A lone tryptophan stands out among the serines, threonines and tyrosines at this largely β-stranded site on a lactococcin 972 family bacteriocin from Streptomyces. The binder set against it, and the chain that takes every mutation, is a 79-residue minibinder. All structures and outcomes here come from a structure prediction model, with no binding measured.

Target sequence: MRTSARRLAAIAIGGAFLVGVAPAQAAELSASTYGSSGWVSQQHAYAYAKDTKADGDPVYSQYGRENSGDYYLHNKSGSGTTAQSGSGKYIYTLTSCVSLDWQPDTCSSSL

Starting binder: MSEREILERMLRRANEILRRRGIPNDEQIAVIMKPSREDGREYYYLEYYLVDDDGDERLIATLRARLTDDGAIEVAVLQ

Predicted structure:
Amino acid sequence: MRTSARRLAAIAIGGAFLVGVAPAQAAELSASTYGSSGWVSQQHAYAYAKDTKADGDPVYSQYGRENSGDYYLHNKSGSGTTAQSGSGKYIYTLTSCVSLDWQPDTCSSSL
Amino acid sequence: MSEREILERMLRRANEILRRRGIPNDEQIAVIMKPSREDGREYYYLEYYLVDDDGDERLIATLRARLTDDGAIEVAVLQ
């Protein structure tokens, strides 16, 4: 895995506790495209990015946290691996993407 | 049961272990979970990274998790 260069500054100033739905549920938000699967869980506190195809392309989840901003969770560790963000303010949006060289990234619809 | 539920249970247990060891799970943390099959058993390696404002990442802990036959989560700190 490499959580590389672009998930920084978005790590929140505030953050801490956030209201969510019941813990241990299935995904509270879920988005996917060919090669990338993302979700949010644990009372909207965590984002995830799973690489689902063996083609060497990194994947990421883009997500918005209430009263904070937009964040990226990158996963450069290959097919079958899953990244988890740190805990933070309530996540209300999610997009799952494959990072591609030489062409626009392939992304799910935004939730 | 789903794969996501199993992964989330493993991560919750690992987060708790590291918290008790003084490594909180906050917004500067990113975790990578890597499946591995060893001697016919499925393990998951959990690599915890501290990510600075420039996006540089530093590995701060590695743990190994597995789901036991009776449905429990076993997690060991490796480093």
């Amino acid at each position: 895995m490499r959580t590389s260069a672009r998930r920084l500054a978005a790590i929140a100033i505030g953050g801490a506790f956030l209201v969510g739905v019941a813990p241990a549920q299935a995904a509270e938000l879920s988005a996917s495209t060919y090669g990338s699967s993302g979700w949010v869980s644990q009372q909207h506190a965590y984002a995830y990015a799973k690489d689902t195809k063996a083609d060497g392309d990194p994947v990421y989840s883009q997500y918005g946290r209430e009263n904070s901003g937009d964040y990226y969770l990158h996963n450069k560790s290959g097919s079958g691996t899953t990244a988890q963000s740190g805990s933070g303010k309530y996540i209300y949006t999610l997009t799952s993407c494959v990072s591609l060289d030489w062409q626009p990234d392939t992304c799910s619809s935004s939730l | 049961m789903s794969e996501r539920e199993i992964l989330e249970r493993m991560l919750r247990r690992a987060n708790e272990i590291l918290r008790r060891r003084g490594i909180p799970n906050d917004e500067q943390i990113a975790v990578i979970m890597k499946p591995s099959r060893e001697d016919g058993r499925e393990y998951y390696y959990l690599e915890y990274y501290l990510v600075d404002d420039d996006g540089d990442e530093r590995l701060i802990a590695t743990l190994r998790a597995r789901l036991t036959d009776d449905g429990a989560i076993e997690v060991a700190v490796l480093q």

At the start, Ile29, Val31 and Met33 in the binder's first strand pair backbone to backbone with the target's Gly86, Gln84 and Thr82. The binder's first helix lies across the tryptophan, Trp39, and its Glu3 forms a salt bridge with target Lys50. The loop joining helix and strand reaches target Ser87.

The first trial puts glutamine in place of Arg4, in the helix, and predicted affinity is essentially unchanged. Glutamine still rests against the target's Trp39 but gives up the hydrogen bonds to its Ser30 and Ser37. The binder shifts and its Glu27 gains a salt bridge with target Arg65, which may offset the loss. The starting design remains the incumbent, the best so far.

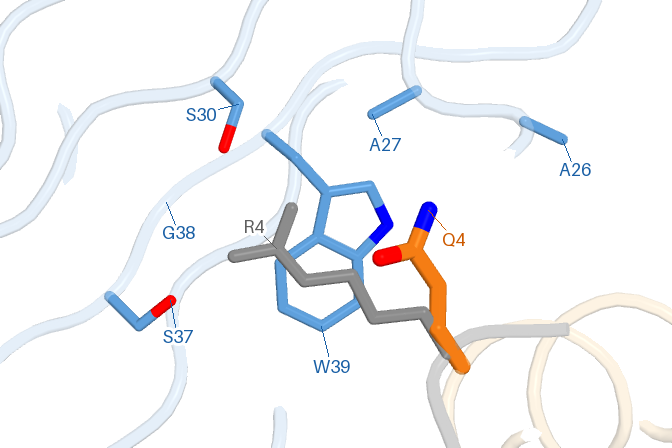
Glutamine (orange) in place of Arg4 (gray), with target residues including Ser30, Ser37 and Trp39 in blue. Only one of the repeated predictions is pictured each time, with dashes for its possible hydrogen bonds; only those that persist from model to model count as bonds in the text.

With aspartate in place of Asn25, in the loop, the predicted effect is positive. The residue keeps its hydrogen bond to the backbone of target Ser87 and, as the binder resettles, also lies against target Tyr46 and hydrogen-bonds to it. A carboxylate is a good acceptor for a tyrosine hydroxyl, which plausibly explains the gain. This design becomes the incumbent.

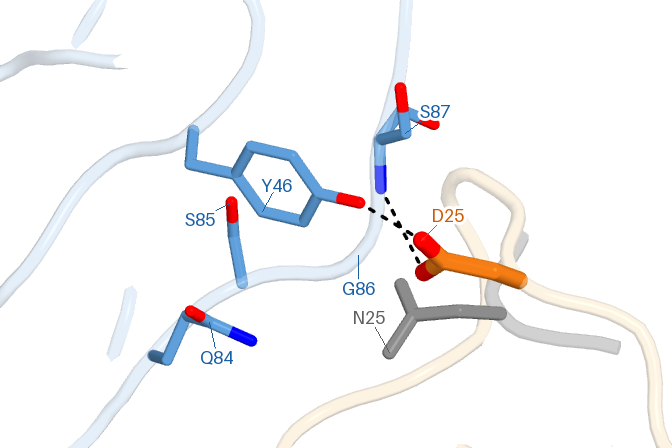
Aspartate in place of Asn25, near the target's Tyr46, Gly86 and Ser87.

Threonine in place of Gln28, further along the loop, is superior by the score and is carried forward. Neither side chain holds a lasting contact with the target, but the binder's neighboring Glu27 trades a hydrogen bond to target Tyr71 for one to Tyr63, settling against that ring and leaving Gly88. The β-branched threonine may act indirectly, by restricting the loop's shape.

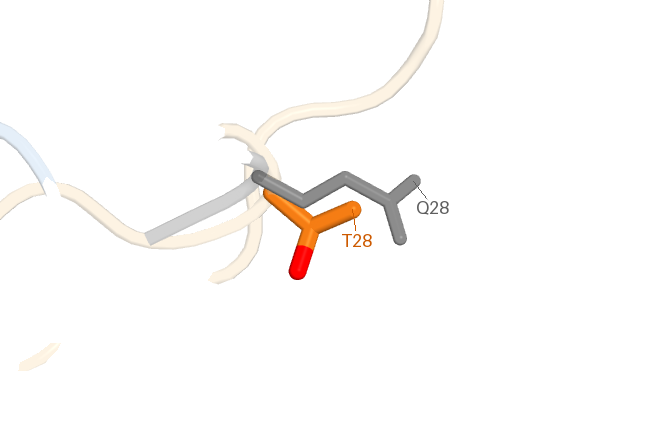
Threonine in place of Gln28, with no target residue near enough to draw.

Predicted affinity decreases with leucine in place of Ile32, in the strand. Isoleucine touches the target's Asn75 and Ala83, whereas leucine keeps Ala83 and meets Ser77 instead. β-branched residues generally suit strands, so the cost could lie in backbone preference as well as fit. Ile32 stays.

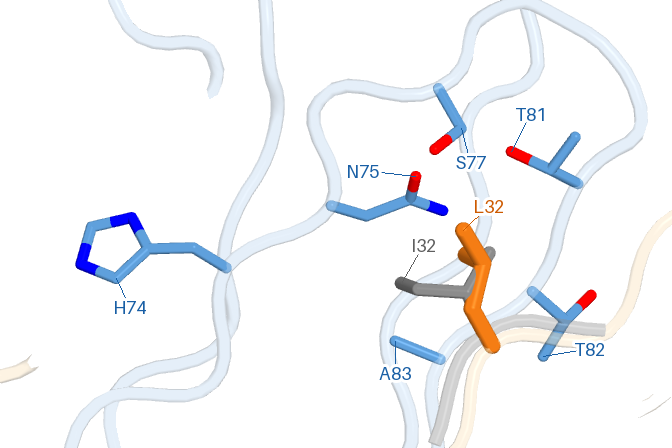
Leucine in place of Ile32, beside the target's Asn75, Ser77 and Ala83.

The next trial, threonine in place of Asp26 in the loop, has a strongly negative predicted effect and is dropped. Both residues only graze the target's Gly86 and Ser87, so their own contacts do not explain it. The visible change is next door, where binder Glu27 leaves target Tyr63 and hydrogen-bonds to Tyr71 and the Ser87 backbone.

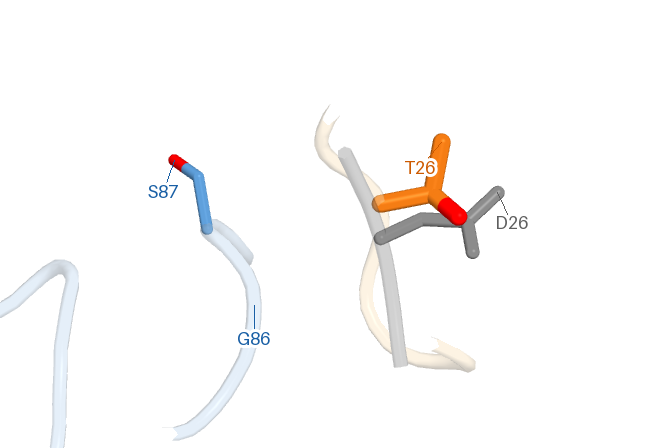
Threonine in place of Asp26, with the target's Gly86 and Ser87.

Leucine in place of Glu8, in the helix, is level by the score, and the incumbent stands. Glutamate hydrogen-bonds to the target's Trp39 and Ser41 and leans on Tyr48, while leucine touches only Gln42. Those polar bonds may be worth little more than the bonds to water they replace.

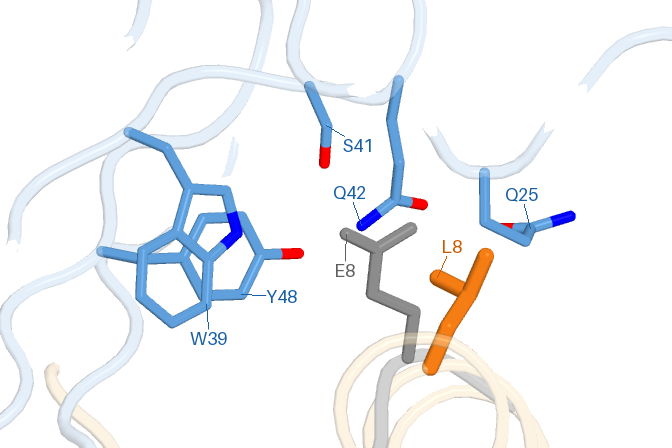
Leucine in place of Glu8, among the target's Trp39, Ser41, Gln42 and Tyr48.

In the strand, valine in place of Ala30 leaves predicted affinity about where it was. Alanine scarcely reaches the target's Leu73 and Gln84. Valine makes a proper hydrophobic contact with Leu73, and binder Arg4 regains its hydrogen bond to target Ser37, yet these bring no evident benefit. Alanine is retained.

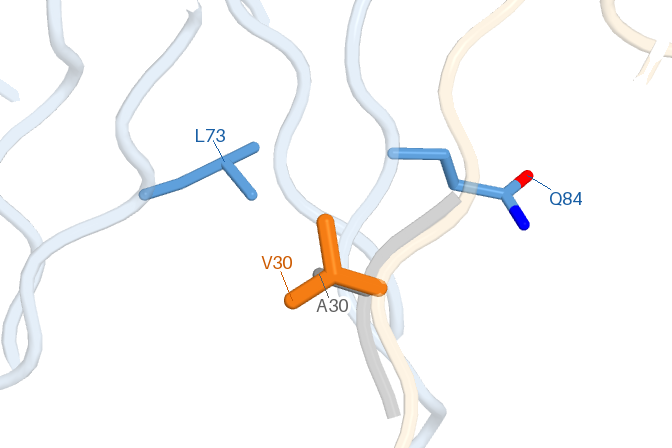
Valine in place of Ala30, next to the target's Leu73 and Gln84.

Glutamine in place of Glu27, in the loop, is inferior by the score. Glutamate nestles among the target's Tyr63, Arg65 and Tyr71, with a hydrogen bond to Tyr63 and a salt bridge to Arg65. The amide hydrogen-bonds to Arg65 and Tyr71 but loses both Tyr63 and the charge pairing. As the side chains are similar in size, charge is the likely difference, and Glu27 stays.

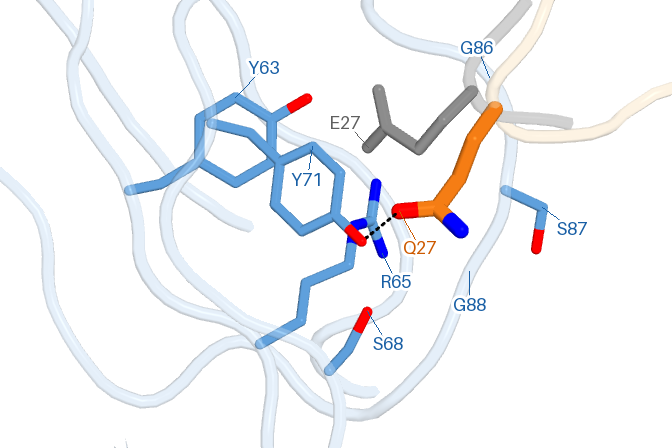
Glutamine in place of Glu27, with the target's Tyr63, Arg65 and Tyr71.

With leucine in place of Asp26, predicted affinity decreases sharply, and the mutation is discarded. Contact with target Gly86 and Ser87 remains marginal, but binder Glu27 again loses target Tyr63, this time along with its salt bridge to Arg65. That both threonine and leucine disturb this neighbor suggests that aspartate holds the loop in a shape that presents Glu27.

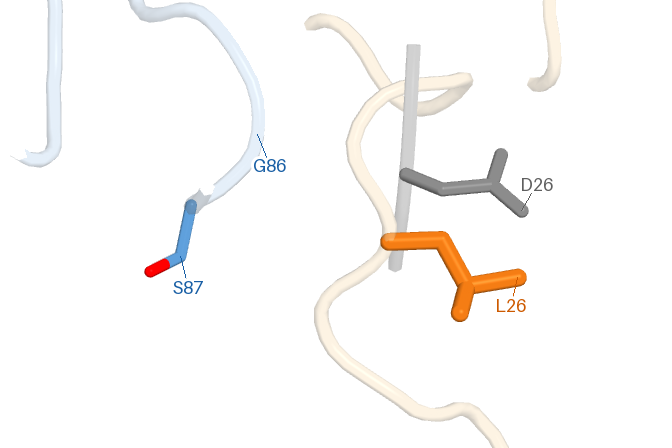
Leucine in place of Asp26, alongside the target's Gly86 and Ser87.

Back in the helix, alanine in place of Arg4 has a negative predicted effect, so arginine remains. In the incumbent, arginine's only steady partner is target Trp39, which alanine also touches. A methyl group may cover less of the indole than arginine or glutamine does, though the contacts alone do not settle the matter.

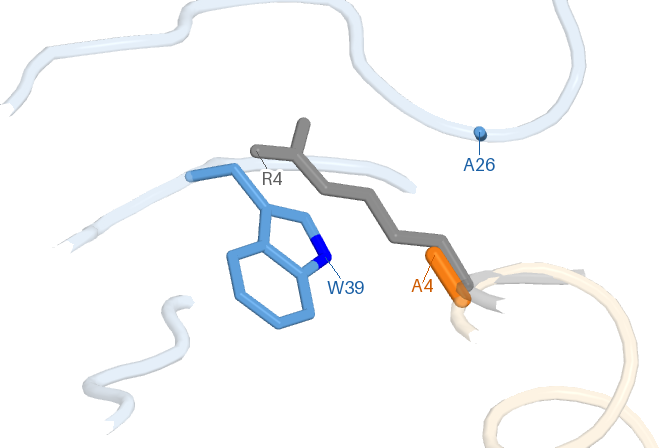
Alanine in place of Arg4 near the target's Ala26 and Trp39, with the old binder overlaid on the new pose.

Predicted affinity increases with valine in place of Leu11, also in the helix. Either residue sits against target Gln84, but with valine present, binder Met33 reaches the target's Ala83 and Gln84 too. Binder Glu8 meanwhile moves from target Trp39 and Tyr48 toward Gln42. The shorter side chain perhaps leaves room for a closer fit along the strand. Val11 joins Asp25 and Thr28 in the incumbent.

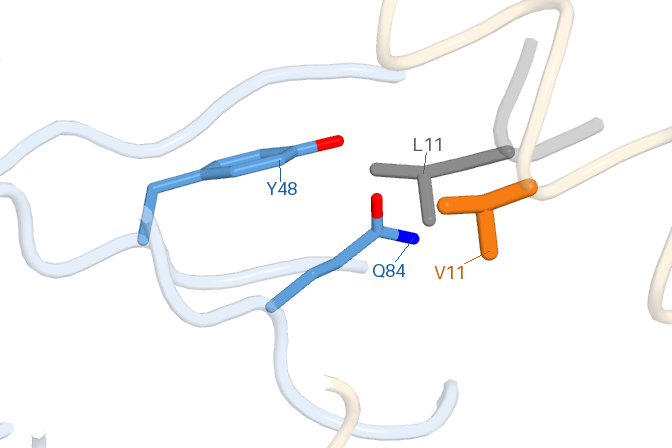
Valine in place of Leu11, by the target's Tyr48 and Gln84.

Leucine in place of Met33, in the strand, has a neutral predicted effect and is not adopted. Methionine spreads over the target's Tyr48, Thr82, Ala83 and Gln84, while leucine keeps only Thr82, including the backbone hydrogen bond. This cautions against crediting methionine's extra contacts for the previous gain.

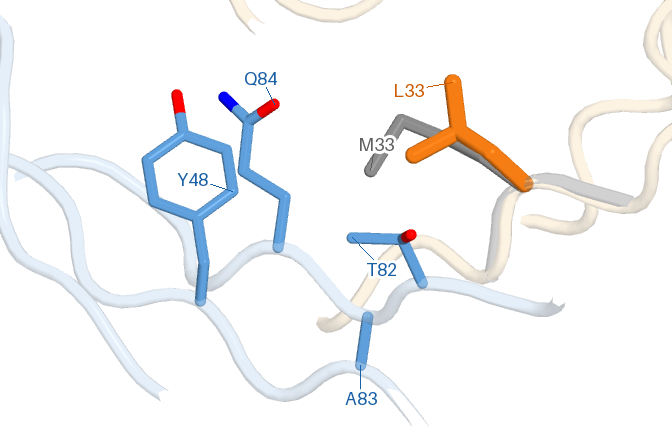
Leucine in place of Met33, with the target's Tyr48, Thr82, Ala83 and Gln84.

Isoleucine in place of Met33 roughly ties with the incumbent by the score, and methionine stays. It too preserves the backbone pairing and packing with target Thr82 while shedding the rest, which suggests that the main chain does much of the work here.

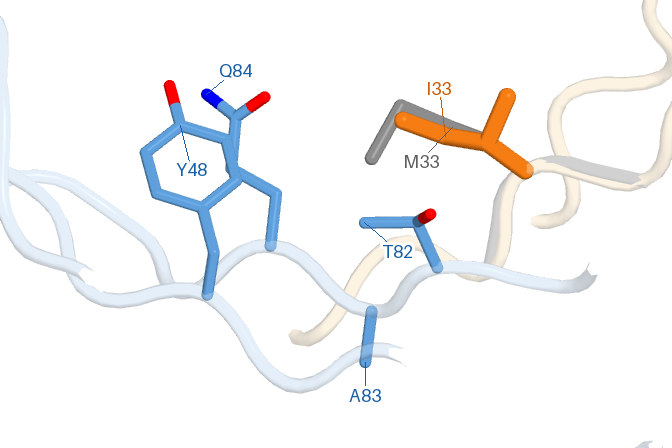
Isoleucine in place of Met33, near the target's Tyr48 and Thr82 to Gln84.

For isoleucine in place of Asp25, in the loop, the predicted effect is strongly negative. A hydrocarbon side chain cannot hydrogen-bond to target Tyr46 or the Ser87 backbone, and this one finds no stable partner. The binder moves, and its Glu27 loses target Tyr63 and its close packing with Arg65. Asp25 appears to anchor the loop and is kept.

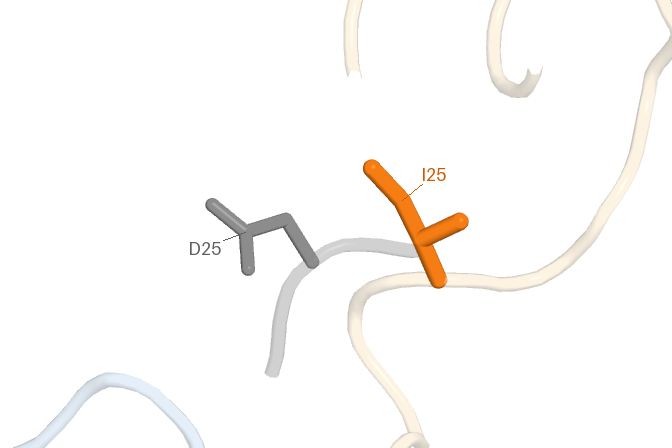
Isoleucine in place of Asp25, with the old binder overlaid on the new pose and no target residue in drawing range.

Leucine in place of Glu8 is tried again, now alongside Val11, and predicted affinity holds steady. The hydrogen bond to target Ser41 goes, while leucine keeps Gln42 and adds the target's Ala24 and Gln25, the latter also touched by binder Arg4. The exchange seems an even one, and the incumbent keeps glutamate.

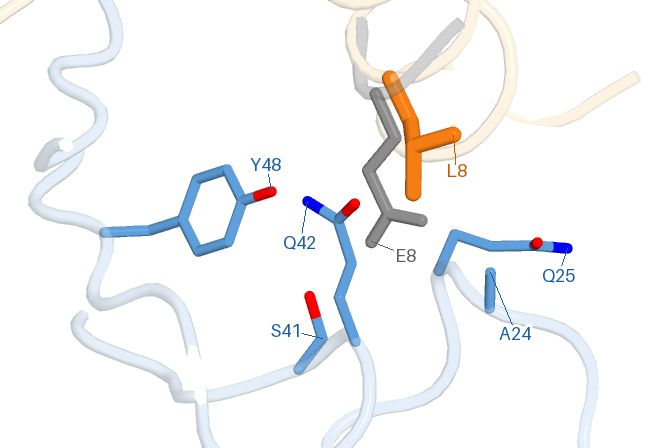
Leucine in place of Glu8, with the target's Ala24, Gln25, Ser41 and Gln42.

Glutamine in place of Val31, in the middle of the paired strand, is far inferior by the score. The backbone hydrogen bond to target Gln84 disappears as the binder shifts, and glutamine instead bonds to the target's Asn75 and Ser77 and touches Ala83. Binder Asp25 also loses the target's Ser87 backbone. The helix regains hydrogen bonds to target Ser30, Ser37 and Trp39 while losing Ser41, but new side-chain bonds apparently cannot make up for disrupted strand pairing. Val31 stays.

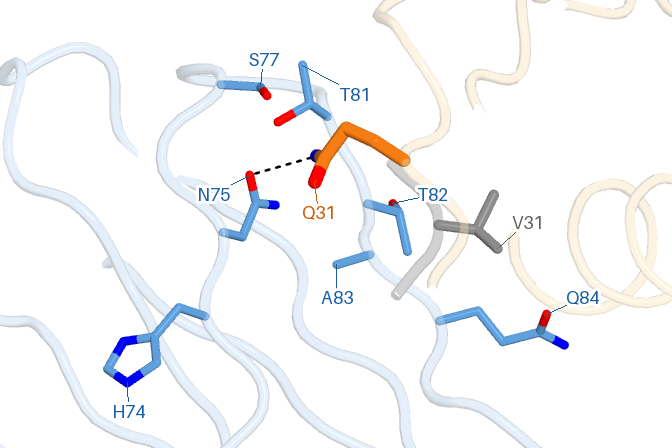
Glutamine in place of Val31, among the target's Asn75, Ser77, Ala83 and Gln84.

With glutamine in place of Ala30, the predicted effect is negligible and the incumbent is unchanged. The longer side chain reaches target Leu73 and hydrogen-bonds to the Tyr72 backbone, while binder Ile32 loses target Asn75. As with valine, more contact from this position brings no net advantage.

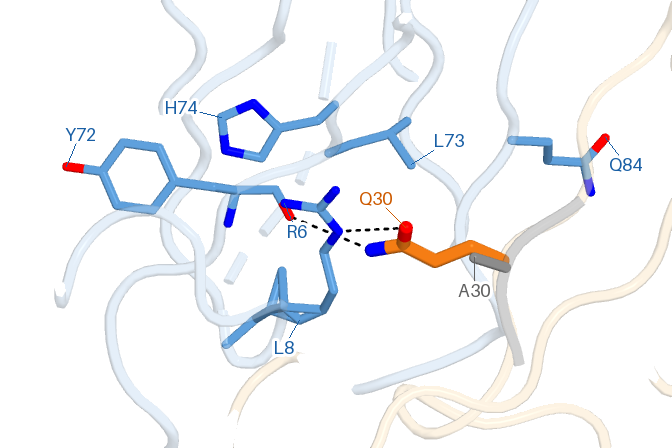
Glutamine in place of Ala30, near the target's Tyr72, Leu73 and Gln84.

Proline in place of Arg4 makes no appreciable difference to predicted affinity and is not carried forward. Like arginine, it lies against target Trp39. Proline is often tolerated in a helix's first turn, and its ring may supply nonpolar surface that alanine lacks. Together with the glutamine result, this argues against a need for positive charge.

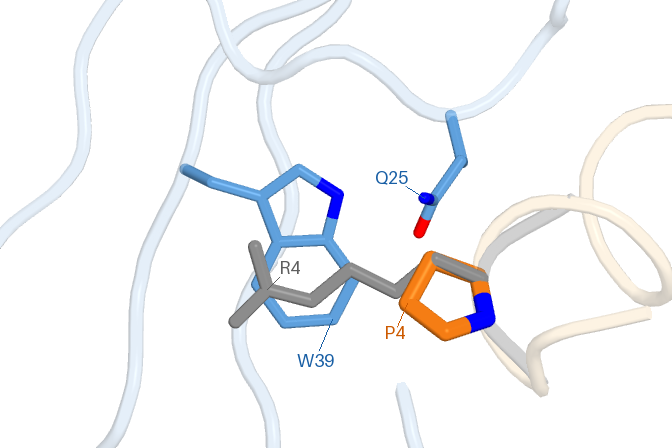
Proline in place of Arg4 by the target's Gln25 and Trp39, with the old binder overlaid on the new pose.

Phenylalanine in place of Met33 is comparable by the score, leaving the incumbent in place. It retains the backbone bond and contact with target Thr82 but not methionine's other partners. Binder Leu7 picks up target Tyr48, and binder Pro35 loses target Gly80, so the interface seems to absorb the ring through small adjustments.

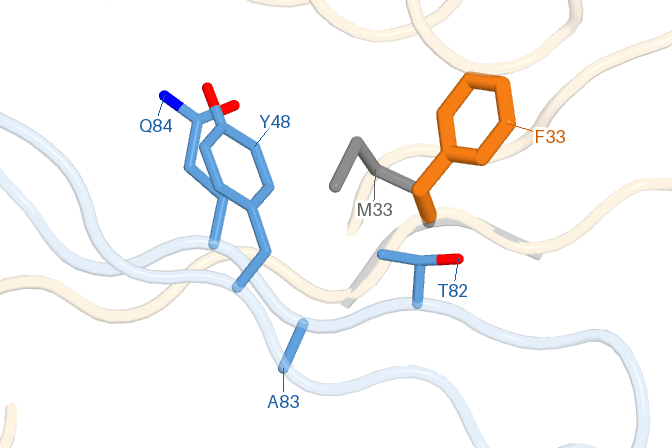
Phenylalanine in place of Met33, with the target's Tyr48, Thr82, Ala83 and Gln84.

The best design overall carries valine in place of Leu11, aspartate in place of Asn25 and threonine in place of Gln28. It is far superior to the start by the score, and its interface is predicted with confidence.

Final binder: MSEREILERMVRRANEILRRRGIPDDETIAVIMKPSREDGREYYYLEYYLVDDDGDERLIATLRARLTDDGAIEVAVLQ

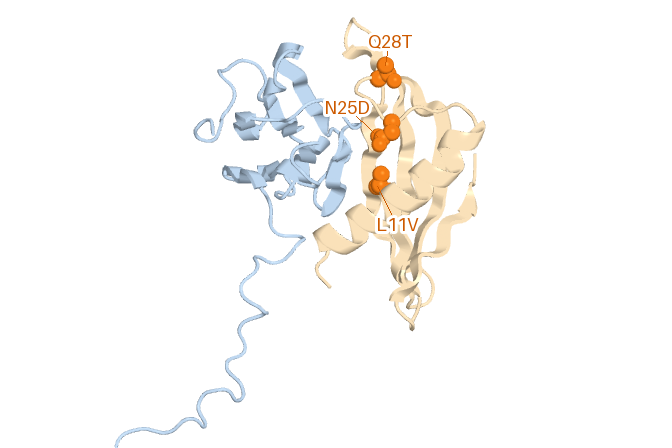
The final complex, with the target pale blue, the binder pale orange and the side chains that differ from the start as orange spheres.

The predictions favor a binder that pairs a strand with the target's Thr82, Gln84 and Gly86 and sets an acidic loop beside it. In the strand, they prefer the β-branched, hydrophobic Val31 and Ile32, while position 33 accepts varied hydrophobic side chains and position 30 gains nothing from the larger ones tried. In the loop, they favor Asp25 facing target Tyr46 and Ser87, and Glu27 facing target Tyr63 and Arg65, with the binder's Asp26 and Thr28 probably shaping the backbone. The helix is more permissive: valine is preferred to leucine at 11, position 8 takes glutamate or leucine, and position 4 can meet target Trp39 with arginine, glutamine or proline, though less well with alanine. The changes to avoid most are glutamine at 31 and removal of the loop's carboxylates, including that of Asp26, which hardly meets the target at all.